# Nanobody Substitutions Against a Sulfate Permease-Related Transporter

The target is a sulfate permease and related transporter (MFS superfamily) from Gynuella sunshinyii, and the sequence shown may be one domain of it.

Target: MGNTFNVPCPEMMGINNVDEIKNLLTEAIDSHSDIALQLASVNKIDTTAVQLLIALKQKLESQNNRLILSEPSEQVLKVVKLLGVNTLLGLVD

Starting nanobody, numbered sequentially along the chain like the target: EVQLVESGGGLVQTGGSLRLSCTASGSISSFILMGWYRQVPGTQYELVAGITRSGITAYEDSVKGRFTISRDNAKNTLYLQMNSLKPEDTGMYYCAGIYSDPDDRSWGQGTQVTVSS

In silico complex, binder last:
């Protein structure tokens, strides 16, 4: 129980680099802390990446930890809103 | 192109239950995310319940503990069990299946759920 674990996210998050994203999130889950994803630099995000964020949120909740989406870029906000998961992922409109 | 058809909506009193079904014209196992969305007239669509290809489920806070999403890949059908219904659950419920491109989606025509007090 401690500080927030910060994850700097790559500029592209999706089907073309899903293994990289999974590895980053696995390291974050192993910290057993709240996770803050740093999303300011994300230029492209797809449904594959968003479903990984949903899975991450569920895993963190099982650990009594929170998922924080920090400084989401315009593209992240657009795709999350298009998929209708902004509230589920903890983003206020 | 996979087509989705919802059924099971109707009028029910507060505290009642409904089970929504979404039958697909083809395999649902290829969708990255499937879910049930609801719209209240004059409002935006919201995800009520979602299920990932691997089976991870997620629920909007207002329905947790009352609604259960499930699927049967052999029947190409997605379900939503809705218990302890409240008037605020009233709305048009849509089934959606989304591929990796978030604009590449199948969307049903909806089924109306109305919960009276």

Everything below, structures and binding outcomes alike, is computed; none of it is measured in an assay.

## Trial 1: A58V

Problem: Ala58 lies in the nanobody's CDR2. What happens when A58V gives it a larger, greasier side chain?

Solution: A58V is predicted to leave binding about the same, so the starting design remains the best design so far. Ala58 sits against the target's Gln58 and Leu88; Val58 keeps Leu88 and reaches Ile54 in place of Gln58. Elsewhere, the binder's Leu33 loses its packing on Ile54, and Lys64 loses its salt bridge with the target's Glu61. A plausible reading is that the better greasy contact is offset by these losses.

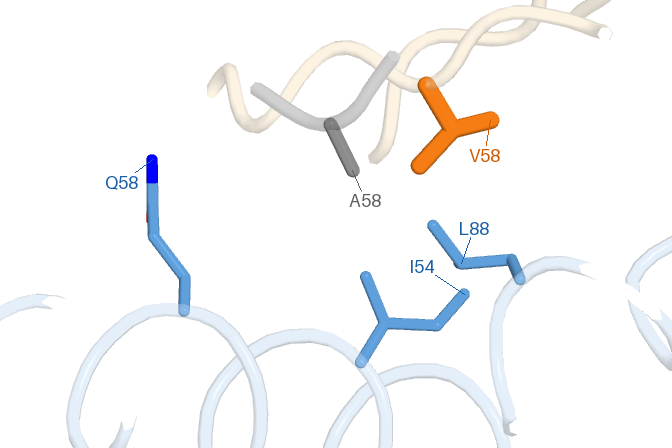
Close-up of A58V, with the old side chain in gray, the new one in orange and the target's Ile54, Gln58 and Leu88 in blue. Only one of the repeated predictions is pictured each time, with dashes for its possible hydrogen bonds; a bond that most other predictions lack is treated as absent in the text.

## Trial 2: S100K

Problem: Ser100 is a small polar residue in CDR3. Can the long, positively charged lysine of S100K take its place?

Solution: S100K is predicted to impair binding severely, and the best design so far keeps Ser100. The serine's side chain hydrogen-bonds to the target's Asp46 and Thr48, while its backbone bonds to Thr47. With lysine, the model no longer settles on a reliable complex, so no replacement contacts can be read. Lysine's positive charge might seem welcome near Asp46, but its length probably makes it a poor fit where a small residue sits so close to the target.

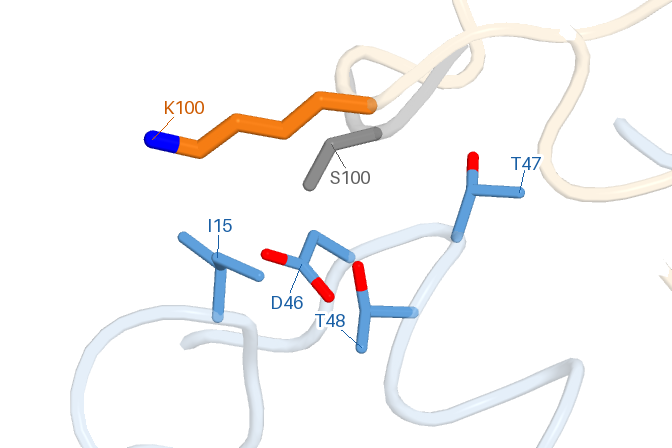
Close-up of S100K beside the target's Ile15, Asp46, Thr47 and Thr48.

## Trial 3: I32H/L33V/I98H

Problem: Three greasy residues change together: Ile32 and Leu33 in CDR1, and Ile98 in CDR3. How does the nanobody fare with two histidines and a valine there?

Solution: I32H/L33V/I98H is predicted to impair binding by a wide margin, and none of the three is carried forward. Before the change, Ile32 packs on the target's Thr47 and Gln51, Leu33 on Ile54, and Ile98 on Thr47 and Leu83. Afterwards the predicted complex is too uncertain to show which contacts survive. Putting a more polar histidine near Leu83 may contribute, but the trial cannot separate the three substitutions.

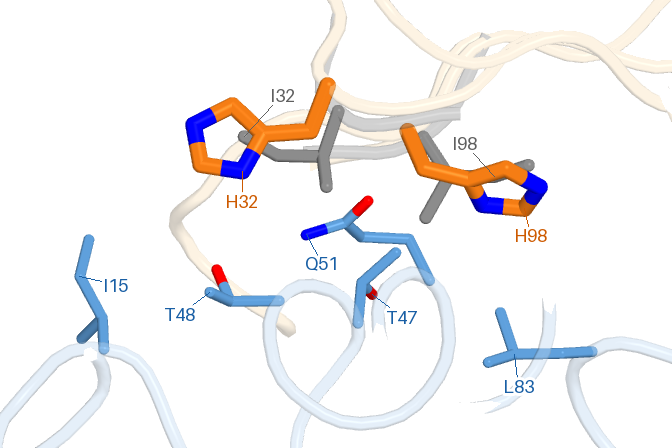
Close-up of I98H and I32H, laid onto the earlier design's pose, with the target's Ile15, Thr47, Thr48, Gln51 and Leu83.

## Trial 4: R105H

Problem: Arg105 stands near the end of CDR3. Can the shorter histidine of R105H do its job?

Solution: Binding is predicted to be greatly impaired by R105H, so Arg105 stays in the best design so far. The arginine's side chain hydrogen-bonds to the backbone of the target's Leu82. No dependable arrangement is predicted for the histidine variant. Histidine is also able to form hydrogen bonds, but it is shorter, and it may not reach the same partner.

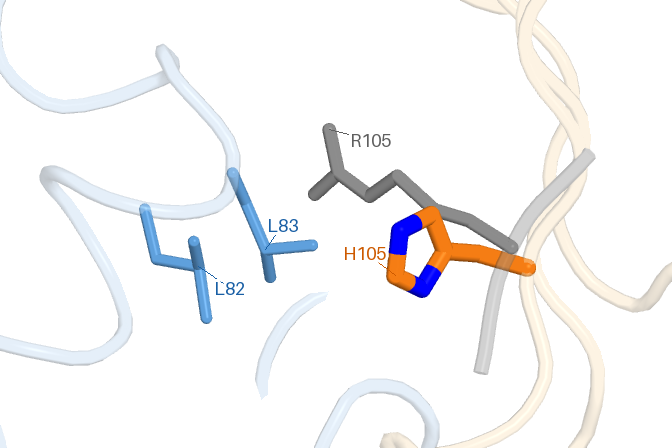
Close-up of R105H, laid onto the earlier design's pose, with the target's Leu82 and Leu83.

## Trial 5: R105G

Problem: The same CDR3 position is now stripped of its side chain altogether. What does R105G do?

Solution: R105G, too, is predicted to impair binding severely, and the starting design is still the one to beat. Glycine has no side chain with which to replace the arginine's hydrogen bond to the backbone of the target's Leu82, and the modelled complex again lacks a trustworthy geometry. Together with R105H, this suggests that arginine's long, polar side chain matters in this version of the nanobody.

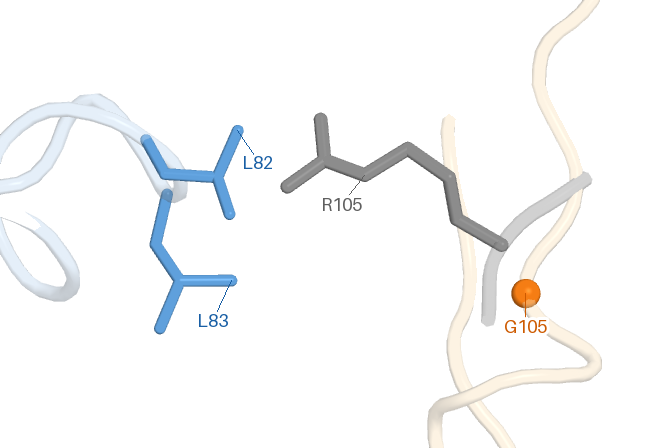
Close-up of R105G, laid onto the earlier design's pose, with the target's Leu82 and Leu83.

## Trial 6: I98F

Problem: Ile98 in CDR3 is greasy and branched. Does the larger aromatic ring of I98F serve better?

Solution: I98F is predicted to improve binding and becomes the best design so far. Ile98 packs on the target's Thr47 and Leu83, whereas Phe98 packs on Leu83 alone. Arg105 also loses its hydrogen bond to the backbone of Leu82. The contact list therefore shrinks even as the prediction improves; a broad greasy ring against a greasy leucine is a likely part of the reason, though the contacts do not fully account for the gain.

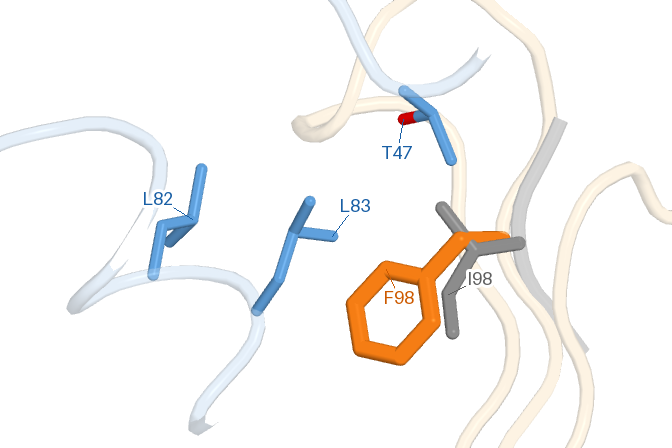
Close-up of I98F with the target's Thr47, Leu82 and Leu83.

## Trial 7: P102F

Problem: Pro102 is a compact CDR3 residue. Would the bulkier greasy side chain of P102F suit the same place?

Solution: P102F is predicted to impair binding strongly, so the design with Phe98 and Pro102 is retained. Proline packs among four target residues: Asp46, Val79, Leu82 and Leu83. The phenylalanine version yields no complex firm enough to interpret. Since both side chains are greasy, size is the likelier problem: phenylalanine may be too large for a space that proline fills.

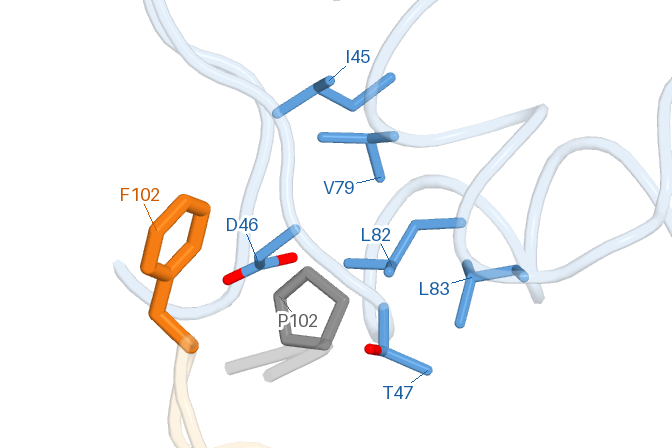
Close-up of P102F, laid onto the earlier design's pose, with the target's Ile45, Asp46, Thr47, Val79, Leu82 and Leu83.

## Trial 8: Y59I/D101E/D103R

Problem: Tyr59 in CDR2 and the aspartates at 101 and 103 in CDR3 change at once. What is the combined effect of an isoleucine, a glutamate and an arginine?

Solution: Y59I/D101E/D103R is predicted to impair binding severely, and the best design so far is unchanged. The original residues make only marginal contacts: Tyr59 with the target's Leu88, Asp101 with Thr47, and Asp103 with Leu82. The variant's complex cannot be placed with any assurance. Such slight contacts do not explain so large a loss, and nothing here shows which substitution is responsible.

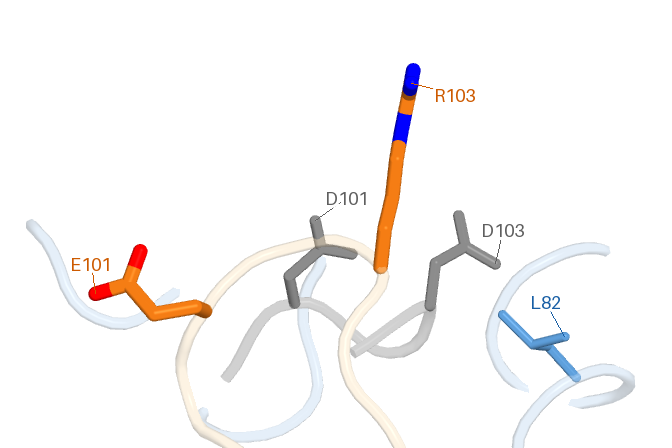
Close-up of D103R and D101E, laid onto the earlier design's pose, with the target's Leu82.

## Trial 9: I32F

Problem: Ile32 in CDR1 is replaced alone. Does an aromatic ring, I32F, strengthen this part of the interface?

Solution: I32F is predicted to make little difference to binding, and Ile32 remains in the best design so far. Ile32 packs on the target's Thr47 and Gln51; Phe32 packs on Thr47 and Thr48 instead. Meanwhile, Ser100 loses its side-chain hydrogen bonds to Asp46 and Thr48. The larger ring may gain some contact at the expense of those polar ones, which would fit the near-even result.

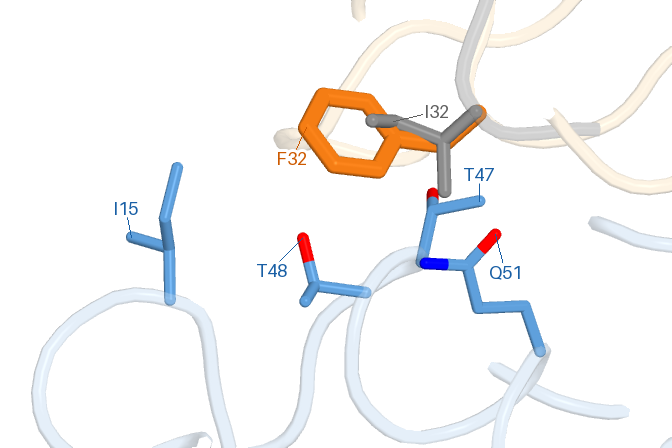
Close-up of I32F with the target's Ile15, Thr47, Thr48 and Gln51.

## Trial 10: I32T

Problem: The same CDR1 residue now becomes smaller and more polar. How does I32T compare?

Solution: I32T is predicted to improve binding, and it joins I98F in the best design so far. Thr32 still packs on the target's Thr47 and Gln51, just as Ile32 does, although Thr52 in CDR2 loses its packing on Gln51. With the direct contacts unchanged, the likeliest reason is character: a small, partly polar side chain suits the polar Thr47 and Gln51 better than a purely greasy one.

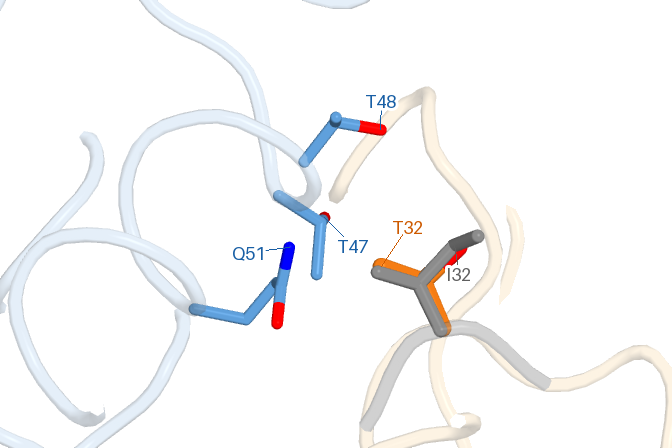
Close-up of I32T with the target's Thr47, Thr48 and Gln51.

## Trial 11: T52L/R53Q/T57R

Problem: Three CDR2 residues change together. What follows from a greasy leucine at 52, a neutral glutamine at 53 and a charged arginine at 57?

Solution: T52L/R53Q/T57R is predicted to improve binding, and all three substitutions are carried forward. Thr52 only grazes the target's Gln51, while Leu52 packs on Ile54 and Ala55. Arg53 has no lasting contact; Gln53 forms hydrogen bonds to Gln51 through both backbone and side chain. Thr57 touches Gln58 lightly, and Arg57 makes a backbone hydrogen bond to it. Packing is lost from Leu33 to Ile54, Ile56 to Ala55 and Ala58 to Gln58. The new greasy and polar matches plausibly outweigh this, but the credit belongs to the group.

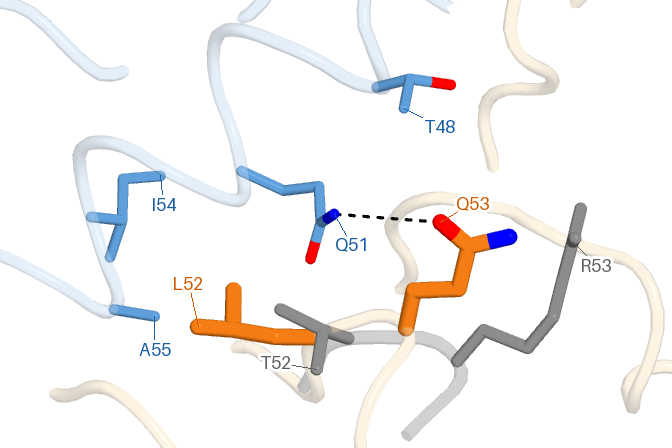
Close-up of T52L and R53Q with the target's Thr48, Gln51, Ile54 and Ala55.

## Trial 12: Q53S

Problem: Gln53 in CDR2 is shortened to serine. Does Q53S keep what the glutamine provides?

Solution: With Q53S, binding is predicted to stay about level, so the best design so far keeps Gln53. Ser53 retains both the backbone and the side-chain hydrogen bonds to the target's Gln51. The equal contacts fit the equal outcome, and they suggest that a short polar side chain can serve here as well as a longer one.

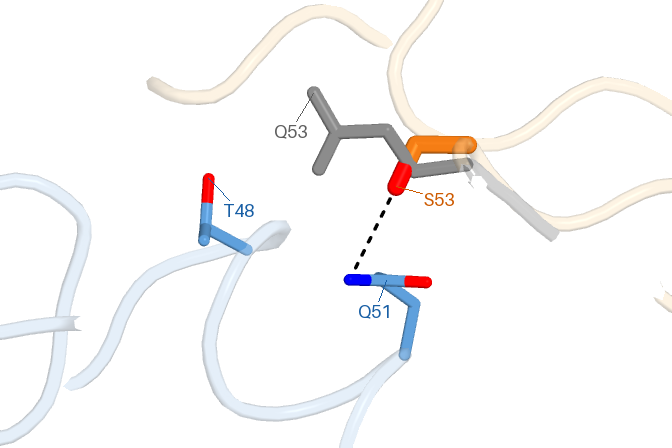
Close-up of Q53S with the target's Thr48 and Gln51.

## Trial 13: L52M/I56R/S100D

Problem: Two CDR2 residues and one in CDR3 change together. Can the nanobody accept methionine at 52, arginine at 56 and aspartate at 100?

Solution: L52M/I56R/S100D is predicted to impair binding severely, and none of it is kept. Leu52 packs on the target's Ile54 and Ala55, Ile56 lightly touches Ala55 and Gln58, and Ser100 packs on Ile15 while its backbone bonds to Thr47. The variant gives no complex that can be trusted in detail. A negative charge at 100, close to the target's Asp46, is one possible cause, but the three changes are not separated.

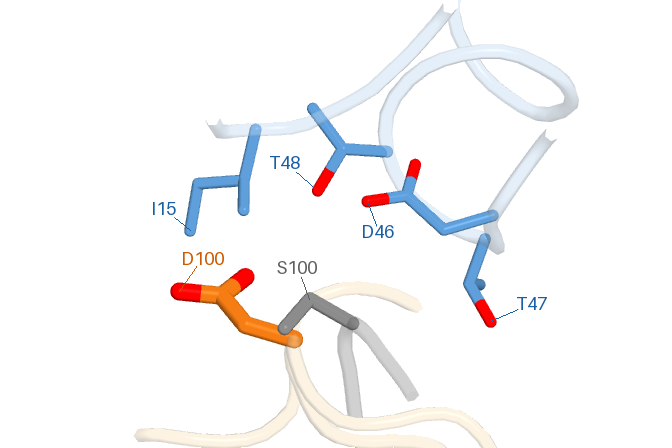
Close-up of S100D, laid onto the earlier design's pose, with the target's Ile15, Asp46, Thr47 and Thr48.

## Trial 14: S54R/R57A/Y99R

Problem: Ser54 and Arg57 in CDR2 change along with Tyr99 in CDR3. What is the effect of moving arginines to 54 and 99 and leaving alanine at 57?

Solution: S54R/R57A/Y99R is predicted to impair binding by a large margin, so the best design so far stands. Yet the contacts hardly shift. Arg54 loses a faint touch on the target's Gln51, Ala57 keeps the backbone hydrogen bond to Gln58, and Arg99 keeps the one to Thr47. Thr32 trades Thr48 for Gln51, and Ala58 gains packing on Gln58. These contacts do not explain the loss, nor does the trial assign it to one substitution.

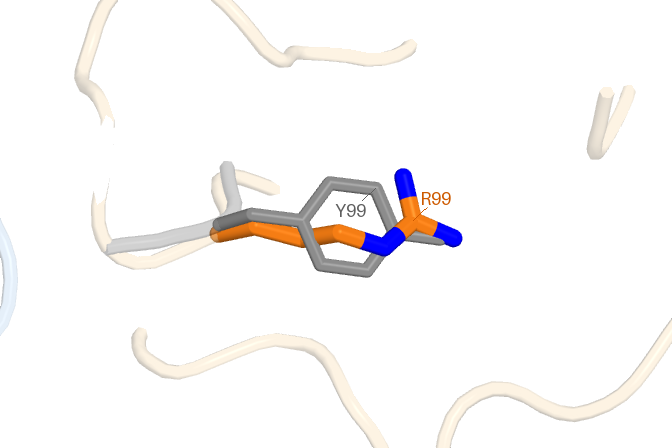
Close-up of Y99R, where no target residue is close enough to be drawn.

## Trial 15: L33Q

Problem: Leu33 is a greasy CDR1 residue. Is a polar side chain of similar size, as in L33Q, acceptable?

Solution: L33Q is predicted to impair binding severely, and Leu33 is retained. In this design the leucine makes only a light contact with the target's Thr47, and the glutamine variant has no reliably modelled complex. So slight a contact cannot explain the outcome by itself. The position probably needs greasy character for reasons the contact list does not show.

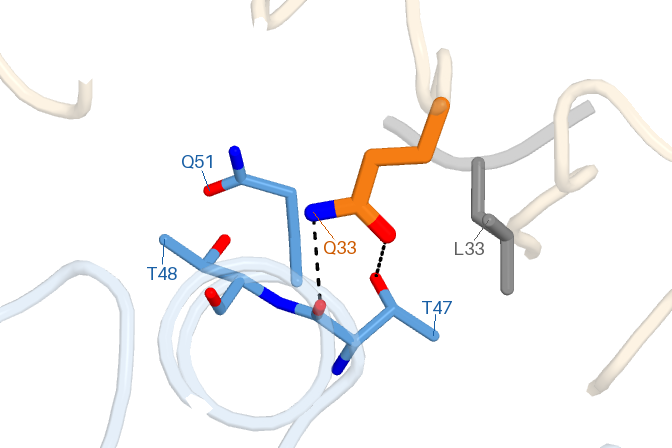
Close-up of L33Q with the target's Thr47, Thr48 and Gln51.

## Trial 16: F98E

Problem: Phe98, in CDR3, gives way to a negatively charged residue. What does F98E do?

Solution: F98E is predicted to impair binding severely, leaving Phe98 in the best design so far. Glu98 still packs on the target's Leu83. Gln44 even gains a hydrogen bond to Asn86, and Arg105 regains its bond to the backbone of Leu82, while Lys64 loses its salt bridge with Glu61. More hydrogen bonds do not rescue the design; a charged side chain against a greasy leucine is the probable fault.

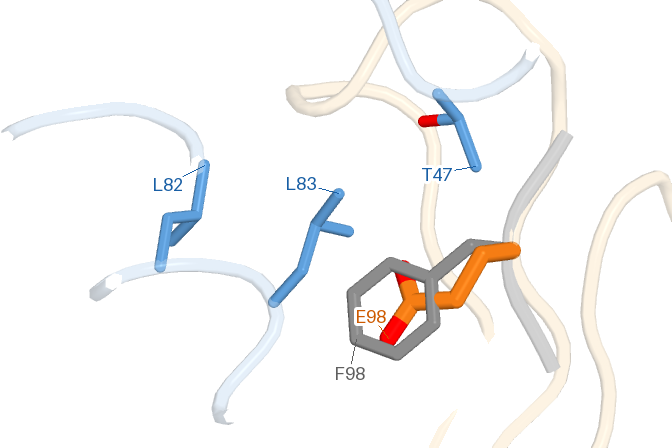
Close-up of F98E with the target's Thr47, Leu82 and Leu83.

## Trial 17: A58V

Problem: A58V returns, now in a nanobody that carries Thr32, Leu52, Gln53, Arg57 and Phe98. Does the altered background matter?

Solution: Here A58V is predicted to improve binding and becomes the best design so far. Ala58 only brushes the target's Ile54, Gln58 and Leu88, whereas Val58 packs on Ile54 and Leu88. Thr32 gains packing on Gln51, and Arg57 loses its backbone hydrogen bond to Gln58. A larger greasy side chain suits Ile54 and Leu88. In the starting design the same substitution came with other losses, which may be why it brought no gain there.

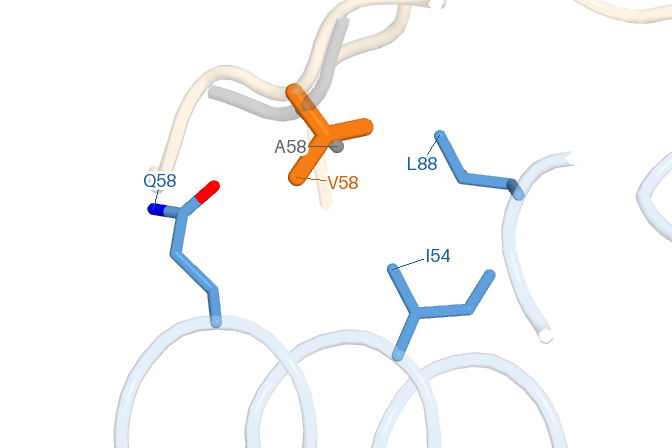
Close-up of A58V in the later design, with the target's Ile54, Gln58 and Leu88.

## The Final Design

The overall best is the design from Trial 17, which combines I32T, T52L, R53Q, T57R, A58V and I98F. Compared with the starting nanobody, it is predicted to improve binding by a large margin.

Final nanobody: EVQLVESGGGLVQTGGSLRLSCTASGSISSFTLMGWYRQVPGTQYELVAGILQSGIRVYEDSVKGRFTISRDNAKNTLYLQMNSLKPEDTGMYYCAGFYSDPDDRSWGQGTQVTVSS

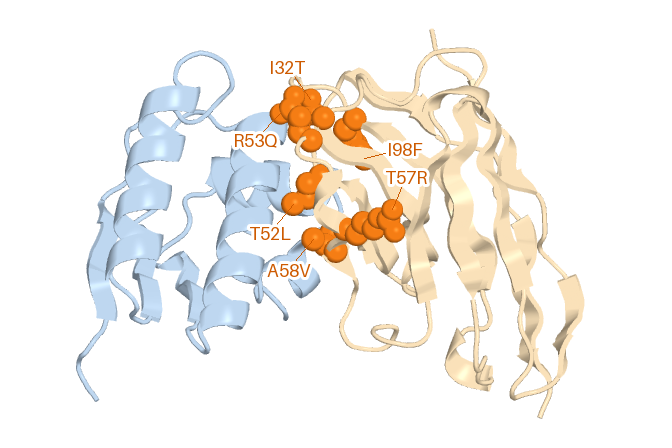
The whole final complex, with the target in pale blue, the binder in pale orange and the side chains that differ from the start as orange spheres.

## What This Target Wants From a Binder

The predictions favor a nanobody that matches greasy patches with greasy side chains and polar ones with small or neutral polar groups. In CDR3, position 98 faces the target's Leu83 and favors a large aromatic residue: phenylalanine is preferred to isoleucine, and glutamate is strongly disfavored. Pro102 fills a spot among Asp46, Val79, Leu82 and Leu83 where the bulk of phenylalanine is not tolerated. Ser100 should stay small; lysine fails there alone, while aspartate fails only in company, so its own effect is uncertain.

In CDR2, leucine at 52 and valine at 58 cover the greasy stretch around Ile54, Ala55 and Leu88. The benefit of Leu52 is not isolated from its partners, and that of Val58 depends on the background. Position 53 favors a neutral polar residue for Gln51, with glutamine and serine about equal. In CDR1, threonine at 32 suits Thr47 and Gln51, and Leu33 is best not made polar.

Arg105 is worth keeping in the starting design, but its hydrogen bond is absent from the final interface, and its replacement is untested there. Tyr37, Gln44 and Leu47 in the framework also touch the target around Lys81 to Val85; they were never varied, so their importance remains open. Above all, the predictions advise against placing charge on the greasy surface, crowding the tight CDR3 contacts, or judging a substitution by its number of contacts alone.